# Side-chain substitutions in a minibinder against a DUF2480 family protein

The target was a DUF2480 family protein from Bacteroidota, and the sequence used may represent a single domain of it.

Target sequence: MSEIINRVANSSMVTIDLETYYTTGERVVFDLEPFLFQGLVIKERDYRESFKNLDWSLYADKLVAITCSTDAIIPKWAYMLAMVNLQPVAKEVIIGSIDDLEKHLISGALNALDLAYVEDRPVVIKGCGKLSIPDYAYGEIVKKVMPIAKSVMFGEPCSTVPVFKRPRSKIV

The starting design was a 71-residue minibinder: NEEKQLELLKEFVKLVKEEIGKPDPSIEYSEVELKSIKDEDDDIIPLQAPKFLIEENKKKFEDAGFEVRVN

Predicted structure:
């Protein structure tokens, strides 16, 4: 029983490689620090003038994180003004760190997935590759496959680490 | 006076950042605009800060040469 089931499960195994869902493109930080007064606060007119003098086309097709590297008070509208200028030219832009940007990108890609094909099948989440996939993504893929997969493993099809196995239902 | 204004801004920013670091939904935030009397361009420093910190520091800002507008 278990040997036959294991052989059928291995032949029906699905591998998910998170690198497939990695968004390509140059990651860029848009740091507000250069536009601050003494690295502390905004002076509104100076800030708006600095933005008028920027060449926003330098961010064309980039993946942008708007952040502030100093310990400053930044009004919400100042972040919004940066967003207004970056949104039309960037491939993607968020307010946050580079780490926040990576989470945003992978979450968007994973949320678009149709995973019906993994239903009742053993799933292997492929291990590390060339790309820097955030740990966040590994948690998110488990959340999506665990409700429908027969089992979840990490690694390669011939060398896996078991993570989750769906309990067998009792016959009523 | 510019030195005094800068030191007051540094102190105020520190107090605000410390309060933000300990989120408390009972703390009311307000918008305030500071304008240095000496600023020839009439530029405004917009801040969002806990209302109690604005109230506690308003006179210090005024004594240092800021006009204070609480929104």
């Amino acid at each position: 029983m278990s040997e036959i089931i294991n052989r059928v499960a291995n032949s029906s195994m699905v591998t998910i490689d998170l690198e497939t869902y990695y968004t390509t493109g140059e990651r860029v930080v848009f740091d507000l620090e250069p536009f601050l007064f003494q690295g502390l606060v905004i002076k509104e007119r100076d800030y708006r003038e600095s933005f008028k003098n920027l060449d926003w086309s330098l961010y064309a097709d980039k993946l942008v994180a708007i952040t502030c590297s100093t310990d400053a008070i930044i009004p919400k509208w100042a972040y919004m003004l940066a967003m207004v200028n970056l949104q039309p030219v960037a491939k993607e832009v968020i307010i946050g760190s580079i780490d926040d940007l990576e989470k945003h990108l992978i979450s968007g890609a994973l949320n678009a997935l149709d995973l019906a094909y993994v239903e009742d099948r053993p799933v292997v989440i492929k291990g590390c590759g060339k790309l820097s996939i955030p740990d966040y993504a590994y948690g998110e893929i488990v959340k999506k496959v665990m409700p429908i997969a027969k089992s979840v493993m990490f690694g390669e099809p011939c060398s896996t680490v078991p993570v989750f196995k769906r309990p067998r239902s009792k016959i009523v | 006076n510019e030195e005094k204004q800068l030191e007051l801004l540094k102190e105020f920013v520190k107090l605000v950042k410390e309060e933000i670091g300990k989120p408390d939904p009972s703390i009311e935030y307000s918008e305030v605009e500071l304008k240095s009397i000496k600023d020839e361009d009439d530029d405004i420093i917009p801040l969002q800060a806990p209302k109690f910190l604005i109230e506690e520091n308003k006179k210090k800002f005024e004594d240092a040469g800021f006009e204070v507008r609480v929104n």

The site consisted of two stretches of the target, both mostly loop. One ran from Phe37 through hydrophobic Leu40, Val41 and Ile42 to Lys43 and the charged helical residues Glu44, Arg45 and Asp46. The other ran from Asp71 through Ala72, Ile73 and Pro75 to helical Trp77. The binder met this surface with its first helix, a loop including positions 39 to 44, and its second strand.

All structures and effects on binding described here came from computation, not from experiment. Each mutant was made from the working design, meaning the best design up to that point.

## 1. K10D and D39I

Together, K10D and D39I were predicted to weaken binding greatly. In the binder's helix, Asp10 still lay against target Leu40, as the lysine had, but Ile39 in the loop could not replace the aspartate's salt bridge to target Lys43. Binder Lys17 also lost its salt bridge to target Asp71, so poorer charge pairing may have contributed. The starting sequence remained the working design.

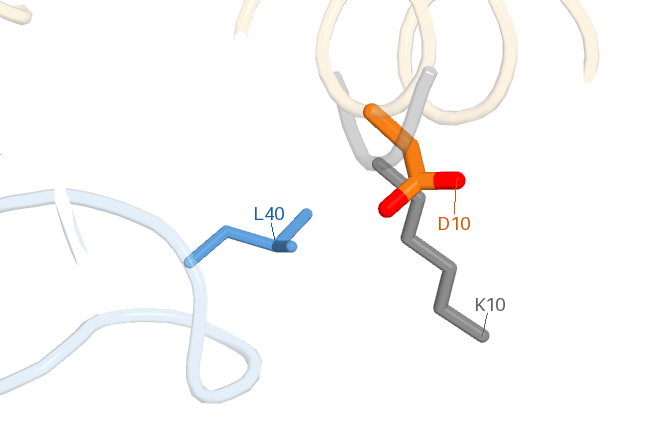
K10D beside target Leu40, with the old side chain in gray, the new one in orange and the target in blue. Here and below, any dashes link polar atoms that lie close in one sampled model; the text counts only contacts that most of the models share.

## 2. L6Q and P46H

The pair L6Q and P46H was expected to reduce affinity sharply and was discarded. Binder Gln6 hydrogen-bonded to target Gln38, where leucine had packed. In the strand, Pro46 had nestled against target Ile42, Pro75 and Trp77; histidine kept Trp77 and hydrogen-bonded to Glu44 and the Ile42 backbone, but left Pro75. The new polar contacts apparently did not repay the lost nonpolar fit or the salt bridges that disappeared elsewhere.

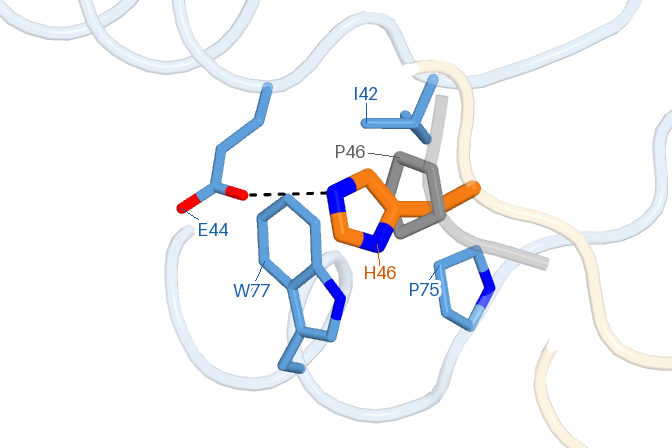
P46H among target Ile42, Glu44, Pro75 and Trp77.

## 3. D43N and Q48P

D43N with Q48P was predicted to strengthen binding. Binder Asp43 had hydrogen-bonded to the backbone of target Glu44, Arg45 and Asp46, at the price of sitting near the negative Asp46 side chain. Neutral asparagine preserved those bonds and hydrogen-bonded to that side chain too. Binder Pro48 exchanged glutamine's bond to the target Lys76 backbone for packing against Ile73 and Pro75. Either relief of repulsion or added nonpolar contact could explain the gain, and both substitutions entered the working design.

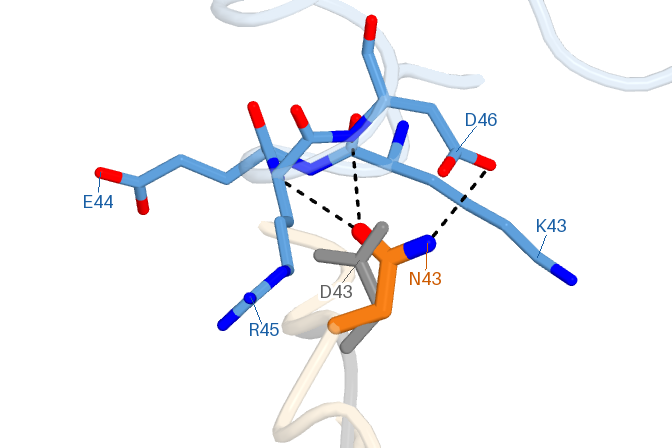
D43N with target Lys43, Glu44, Arg45 and Asp46.

## 4. I44N, I45W and P46Y

Combining I44N, I45W and P46Y was expected to reduce affinity substantially, so none was kept. Binder Asn44 retained the backbone bond to target Glu44, and binder Trp45 reached target Phe37 as well as Val41 and Lys43. Binder Tyr46 traded packing against target Ile42 for a backbone bond, while neighboring Leu47 lost target Ile73. Adjacent aromatic rings may have been too bulky for the strand to seat well.

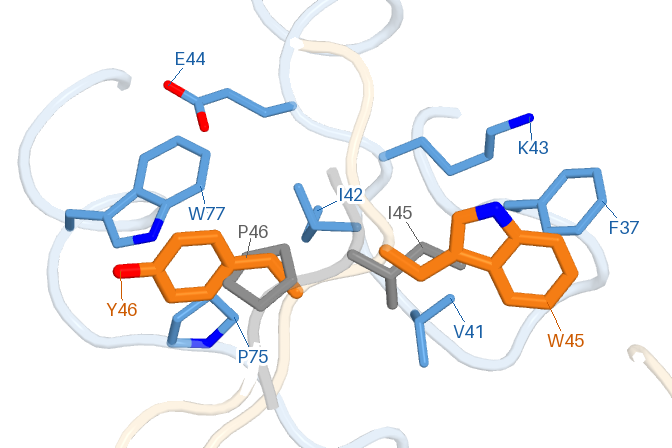
P46Y and I45W against target residues including Phe37, Val41, Ile42, Pro75 and Trp77.

## 5. N43D and L47I

N43D and L47I left predicted affinity about the same, and the working design stood. Binder Ile47 covered target Val41 and Ile73 just as leucine had, while binder Asp43 again placed a negative charge near target Asp46. Tolerance of this reversal suggested that Q48P had mattered in mutant 3, although L47I could have masked a cost here.

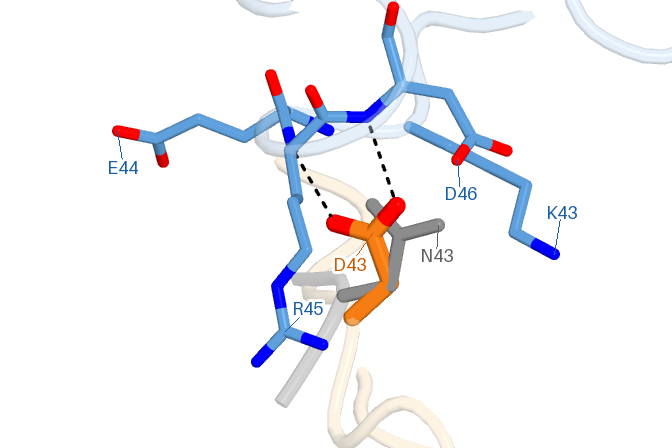
N43D alongside the target segment from Lys43 to Asp46.

## 6. K17F, D41T and I44V

The mutant carrying K17F, D41T and I44V was expected to enhance affinity. Binder Phe17 gave up lysine's salt bridge to target Asp71 and its bond to the Ala72 backbone, resting against both residues instead. Binder Thr41 packed against target Arg45 in place of a backbone hydrogen bond, and binder Val44 maintained the main-chain pairing with target Glu44. Binder Phe12 also regained contact with target Ile73. Better packing plausibly outweighed the lost polar bonds, though no single substitution could be credited. All three were carried forward.

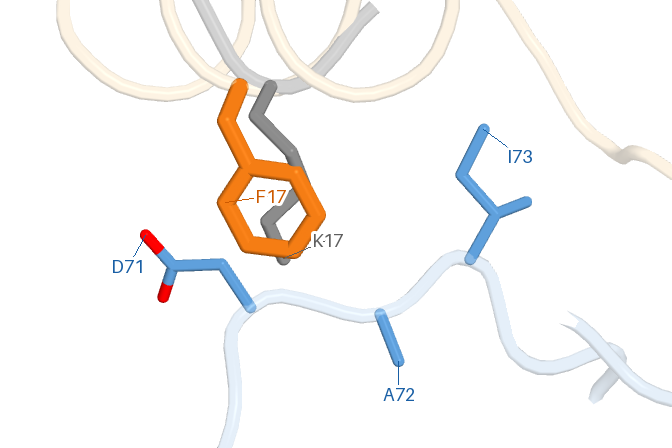
K17F near target Asp71, Ala72 and Ile73.

## 7. L6P and L47W

L6P plus L47W was predicted to weaken binding severely and was rejected. No reliable complex emerged, so the new contacts were unknown. Binder Leu6 had touched target Phe37 and Gln38, and binder Leu47 had bridged target Val41 and Ile73. Proline may have disturbed the helix, and tryptophan may have overfilled the space beside the strand.

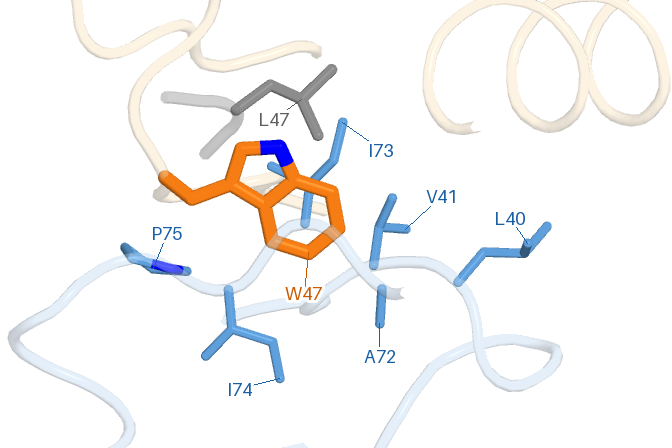
L47W superimposed on the working design's pose, near target Val41, Ile73 and Pro75.

## 8. N43Q, V44W and L47P

Introducing N43Q, V44W and L47P was expected to reduce affinity greatly, and they were dropped. The binder could not be placed with confidence. Glutamine's extra methylene might have spoiled the hydrogen bonds from binder Asn43 to the target helix, and tryptophan added bulk where the main chain had paired with target Glu44. Proline at binder position 47 removed both leucine's branched side chain and a strand amide hydrogen.

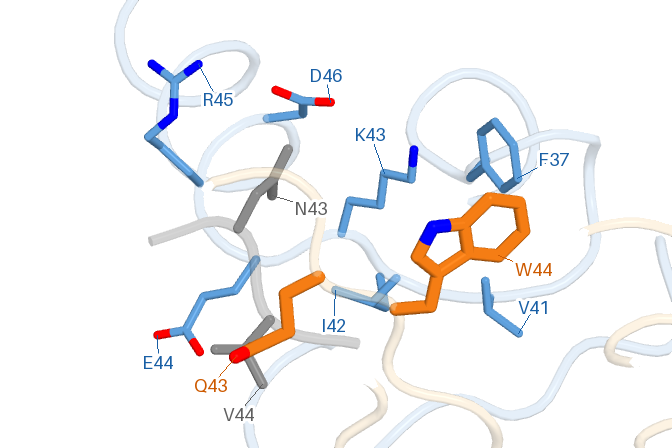
N43Q and V44W overlaid on the working design's pose, with target Phe37 and Val41 through Asp46.

## 9. L6T, V44S and L47A

With L6T, V44S and L47A, binding was predicted to weaken markedly, and the working design was retained. Although the modelled arrangement was too uncertain to interpret, each substitution removed nonpolar surface. Alanine at binder position 47 was probably too short to span target Val41 and Ile73, and threonine offered less than leucine to target Phe37.

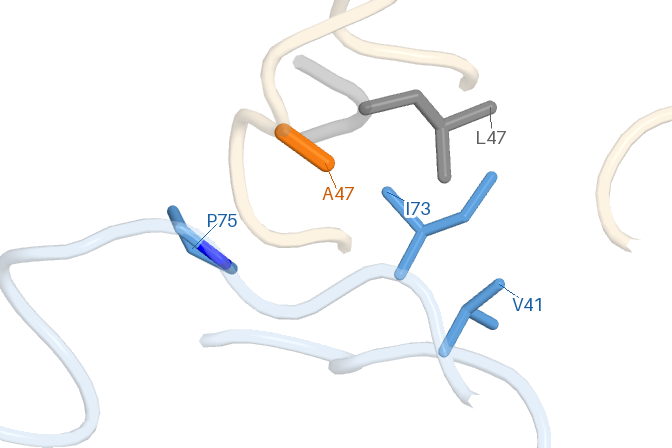
L47A placed in the working design's pose, facing target Val41, Ile73 and Pro75.

## 10. N43D, V44P and L47I

The set N43D, V44P and L47I was expected to reduce affinity steeply and was not adopted. Binder Asp43 and Ile47 behaved as in mutant 5, which cast suspicion on Pro44, although the background had since changed. That proline kept a backbone bond to target Glu44 and even packed against it, so local contacts did not explain the loss. Its rigidity may have acted at a distance, since binder Phe12, Phe17 and Thr41 parted from target Ile73, Ala72 and Arg45, respectively.

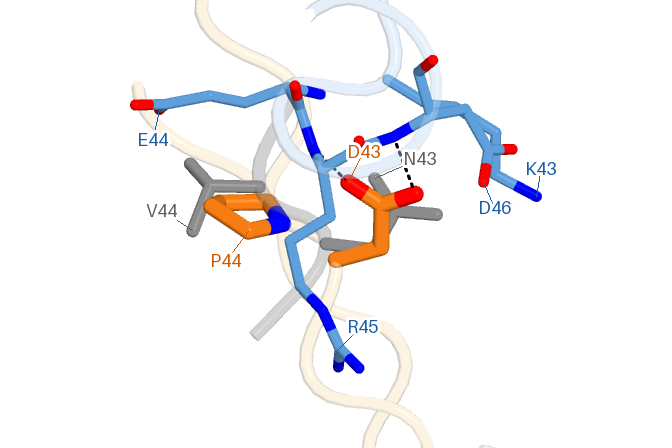
N43D and V44P beside target Lys43, Glu44, Arg45 and Asp46.

## 11. F17K and N43D

The reversions F17K and N43D were predicted to weaken binding and were set aside. Binder Lys17 recovered its salt bridge to target Asp71, but binder Asp43 again faced the like charge of target Asp46. Binder Phe12, Val13 and Thr41 also lost packing against target Ile73, Leu40 and Arg45, respectively. Restored charge pairing seemed insufficient to cover these costs.

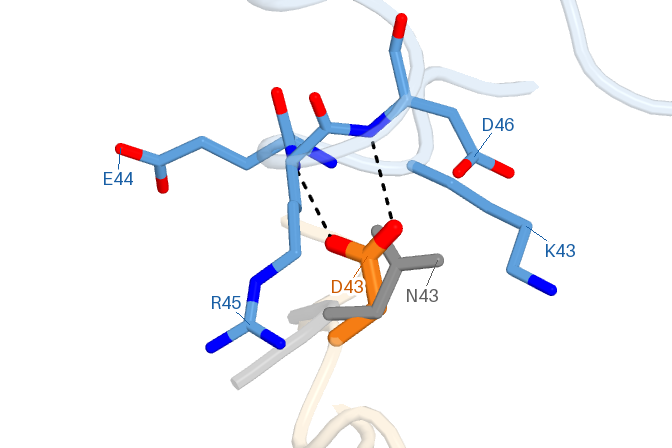
N43D next to target Lys43 through Asp46.

## 12. F12I and I45L

Pairing F12I with I45L was expected to reduce affinity drastically, and neither was retained. There was no trustworthy model of the complex to explain so large an effect. Binder Phe12 had contacted target Ile73, and binder Ile45 had lain against target Val41 and Lys43. Both replacements were hydrophobic, so shape may have mattered, perhaps including the beta branching that suits isoleucine to a strand.

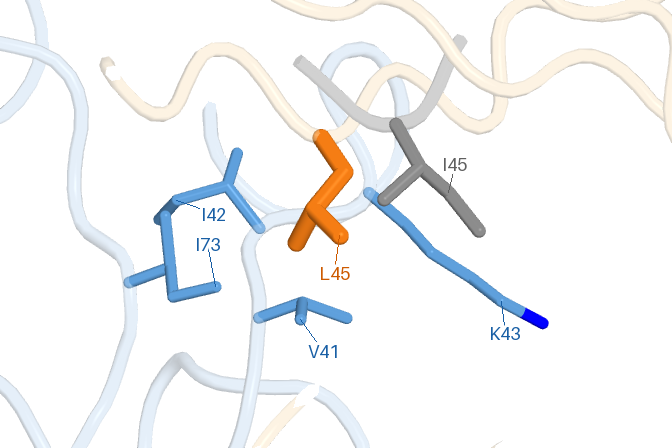
I45L mapped onto the working design's pose, with target Val41, Ile42, Lys43 and Ile73.

## 13. F12K, F17M and D42E

F12K, F17M and D42E were together predicted to weaken binding greatly, leaving the working design unchanged. The binding geometry was unresolved. Binder Asp42 had only grazed target Arg45, whereas the binder's Phe12 and Phe17 had covered the target loop from Asp71 to Ile73. A lysine charge beside hydrophobic target Ile73 was a plausible liability, but it was not tested alone.

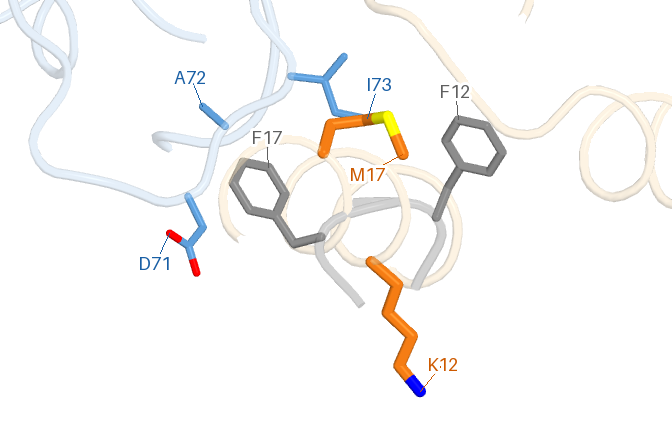
F17M and F12K superimposed on the working design's pose, by target Asp71, Ala72 and Ile73.

## 14. F17H, T41Y and I45E

The combination of F17H, T41Y and I45E was expected to reduce affinity severely and went no further. It yielded no dependable placement on the target. Glutamate at binder position 45 might have paired with target Lys43, but would also have brought charge against Val41. A more polar ring near target Ala72 and a bulky tyrosine near target Arg45 could have added to the cost.

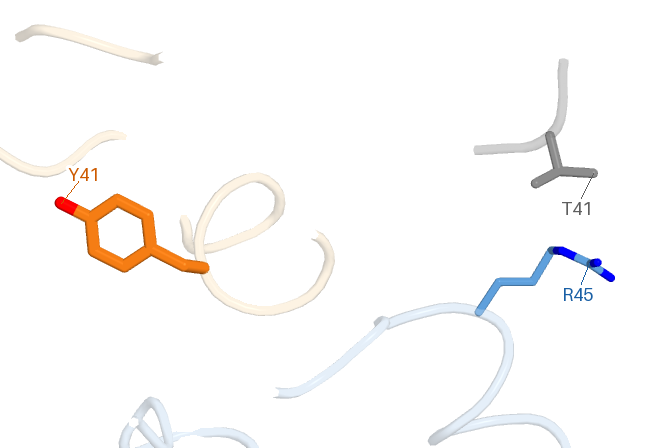
T41Y overlaid on the working design's pose beside target Arg45.

## 15. N43T, V44I and P46Y

For N43T, V44I and P46Y, binding was predicted to weaken sharply, and the mutant was discarded. Its orientation on the target was uncertain. Isoleucine had already served at binder position 44, making the other substitutions likelier causes. Threonine may have failed to reproduce asparagine's bonds to the target helix, and tyrosine may have fitted poorly among target Ile42, Pro75 and Trp77.

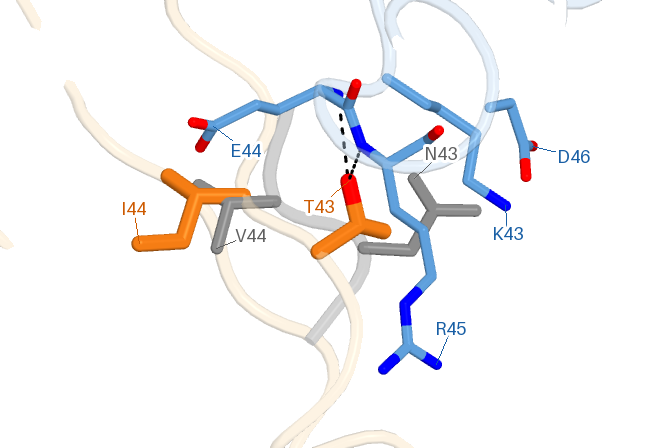
N43T and V44I with the target stretch from Lys43 to Asp46.

## 16. F17K, P46H and L47I

Making F17K, P46H and L47I was expected to reduce affinity, so the working design stayed. Binder Lys17 paired with target Asp71, and binder His46 hydrogen-bonded to target Glu44, Trp77 and the Ile42 backbone. However, proline's packing against Ile42 was gone, and binder Ile47 and Phe12 both lost target Ile73. As in mutant 2, added polar bonds appeared a poor exchange for hydrophobic contact.

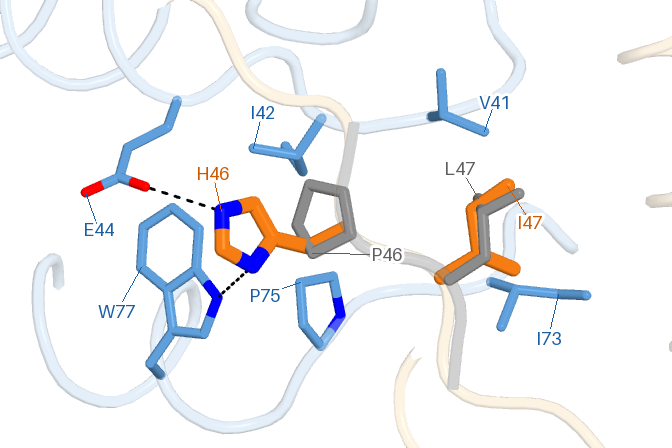
P46H and L47I amid target Val41, Ile42, Glu44, Ile73, Pro75 and Trp77.

## 17. F12V and F17M

F12V with F17M was predicted to leave binding essentially unchanged and was not carried forward. Binder Val12 only brushed target Ile73, while binder Met17 kept target Asp71 but not Ala72. A new contact between binder Leu9 and target Val41 may have compensated. Neither aromatic ring therefore seemed essential, which pointed toward I45L in mutant 12 and away from F17M in mutant 13.

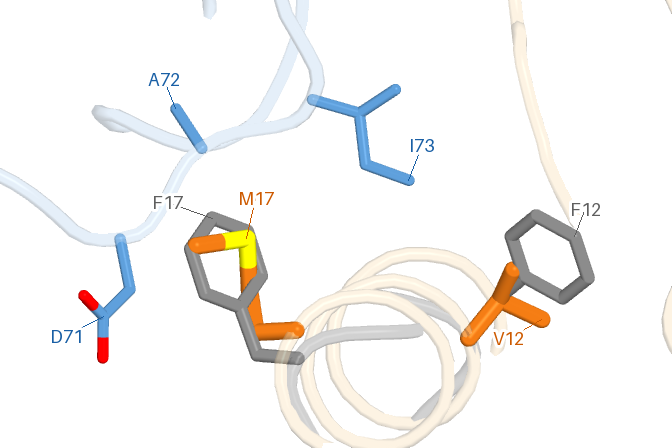
F17M and F12V near target Asp71, Ala72 and Ile73.

## The final design and what the target wants

The best design was mutant 6, which carried K17F, D41T, D43N, I44V and Q48P relative to the start. It was predicted to bind far more strongly than the starting design, with a confidently modelled interface.

Final sequence: NEEKQLELLKEFVKLVFEEIGKPDPSIEYSEVELKSIKDETDNVIPLPAPKFLIEENKKKFEDAGFEVRVN

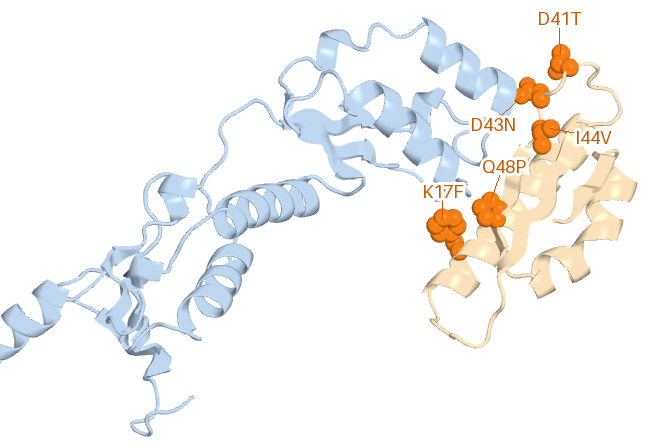
The final complex, with the target in pale blue, the binder in pale orange and side chains that differ from the start as orange spheres.

The predictions favored a closely fitted hydrophobic strand in the binder: Ile45 against target Val41 and Lys43, Pro46 against Ile42, Pro75 and Trp77, leucine or isoleucine at 47 across Val41 and Ile73, and Pro48 against Ile73 and Pro75. Along the binder's helix, Leu6, Leu9, Lys10, Val13 and Val16 covered target Phe37, Leu40 and Ile73. Binder positions 12 and 17 were well served by nonpolar side chains, not necessarily aromatic ones.

In the binder's loop, the favored arrangement had Thr41 against target Arg45, Val44 pairing its backbone with target Glu44, and Asn43 hydrogen-bonding to the target helix, with aspartate tolerated there in one combination.

Because substitutions always came in groups, individual preferences remained inferences. Within that limit, the predictions argued against large rings in the strand, proline at binder positions 6, 44 or 47, truncation at 47, and charge at 12 or 45. Overall, they favored preserving nonpolar fit over adding hydrogen bonds or salt bridges at its expense.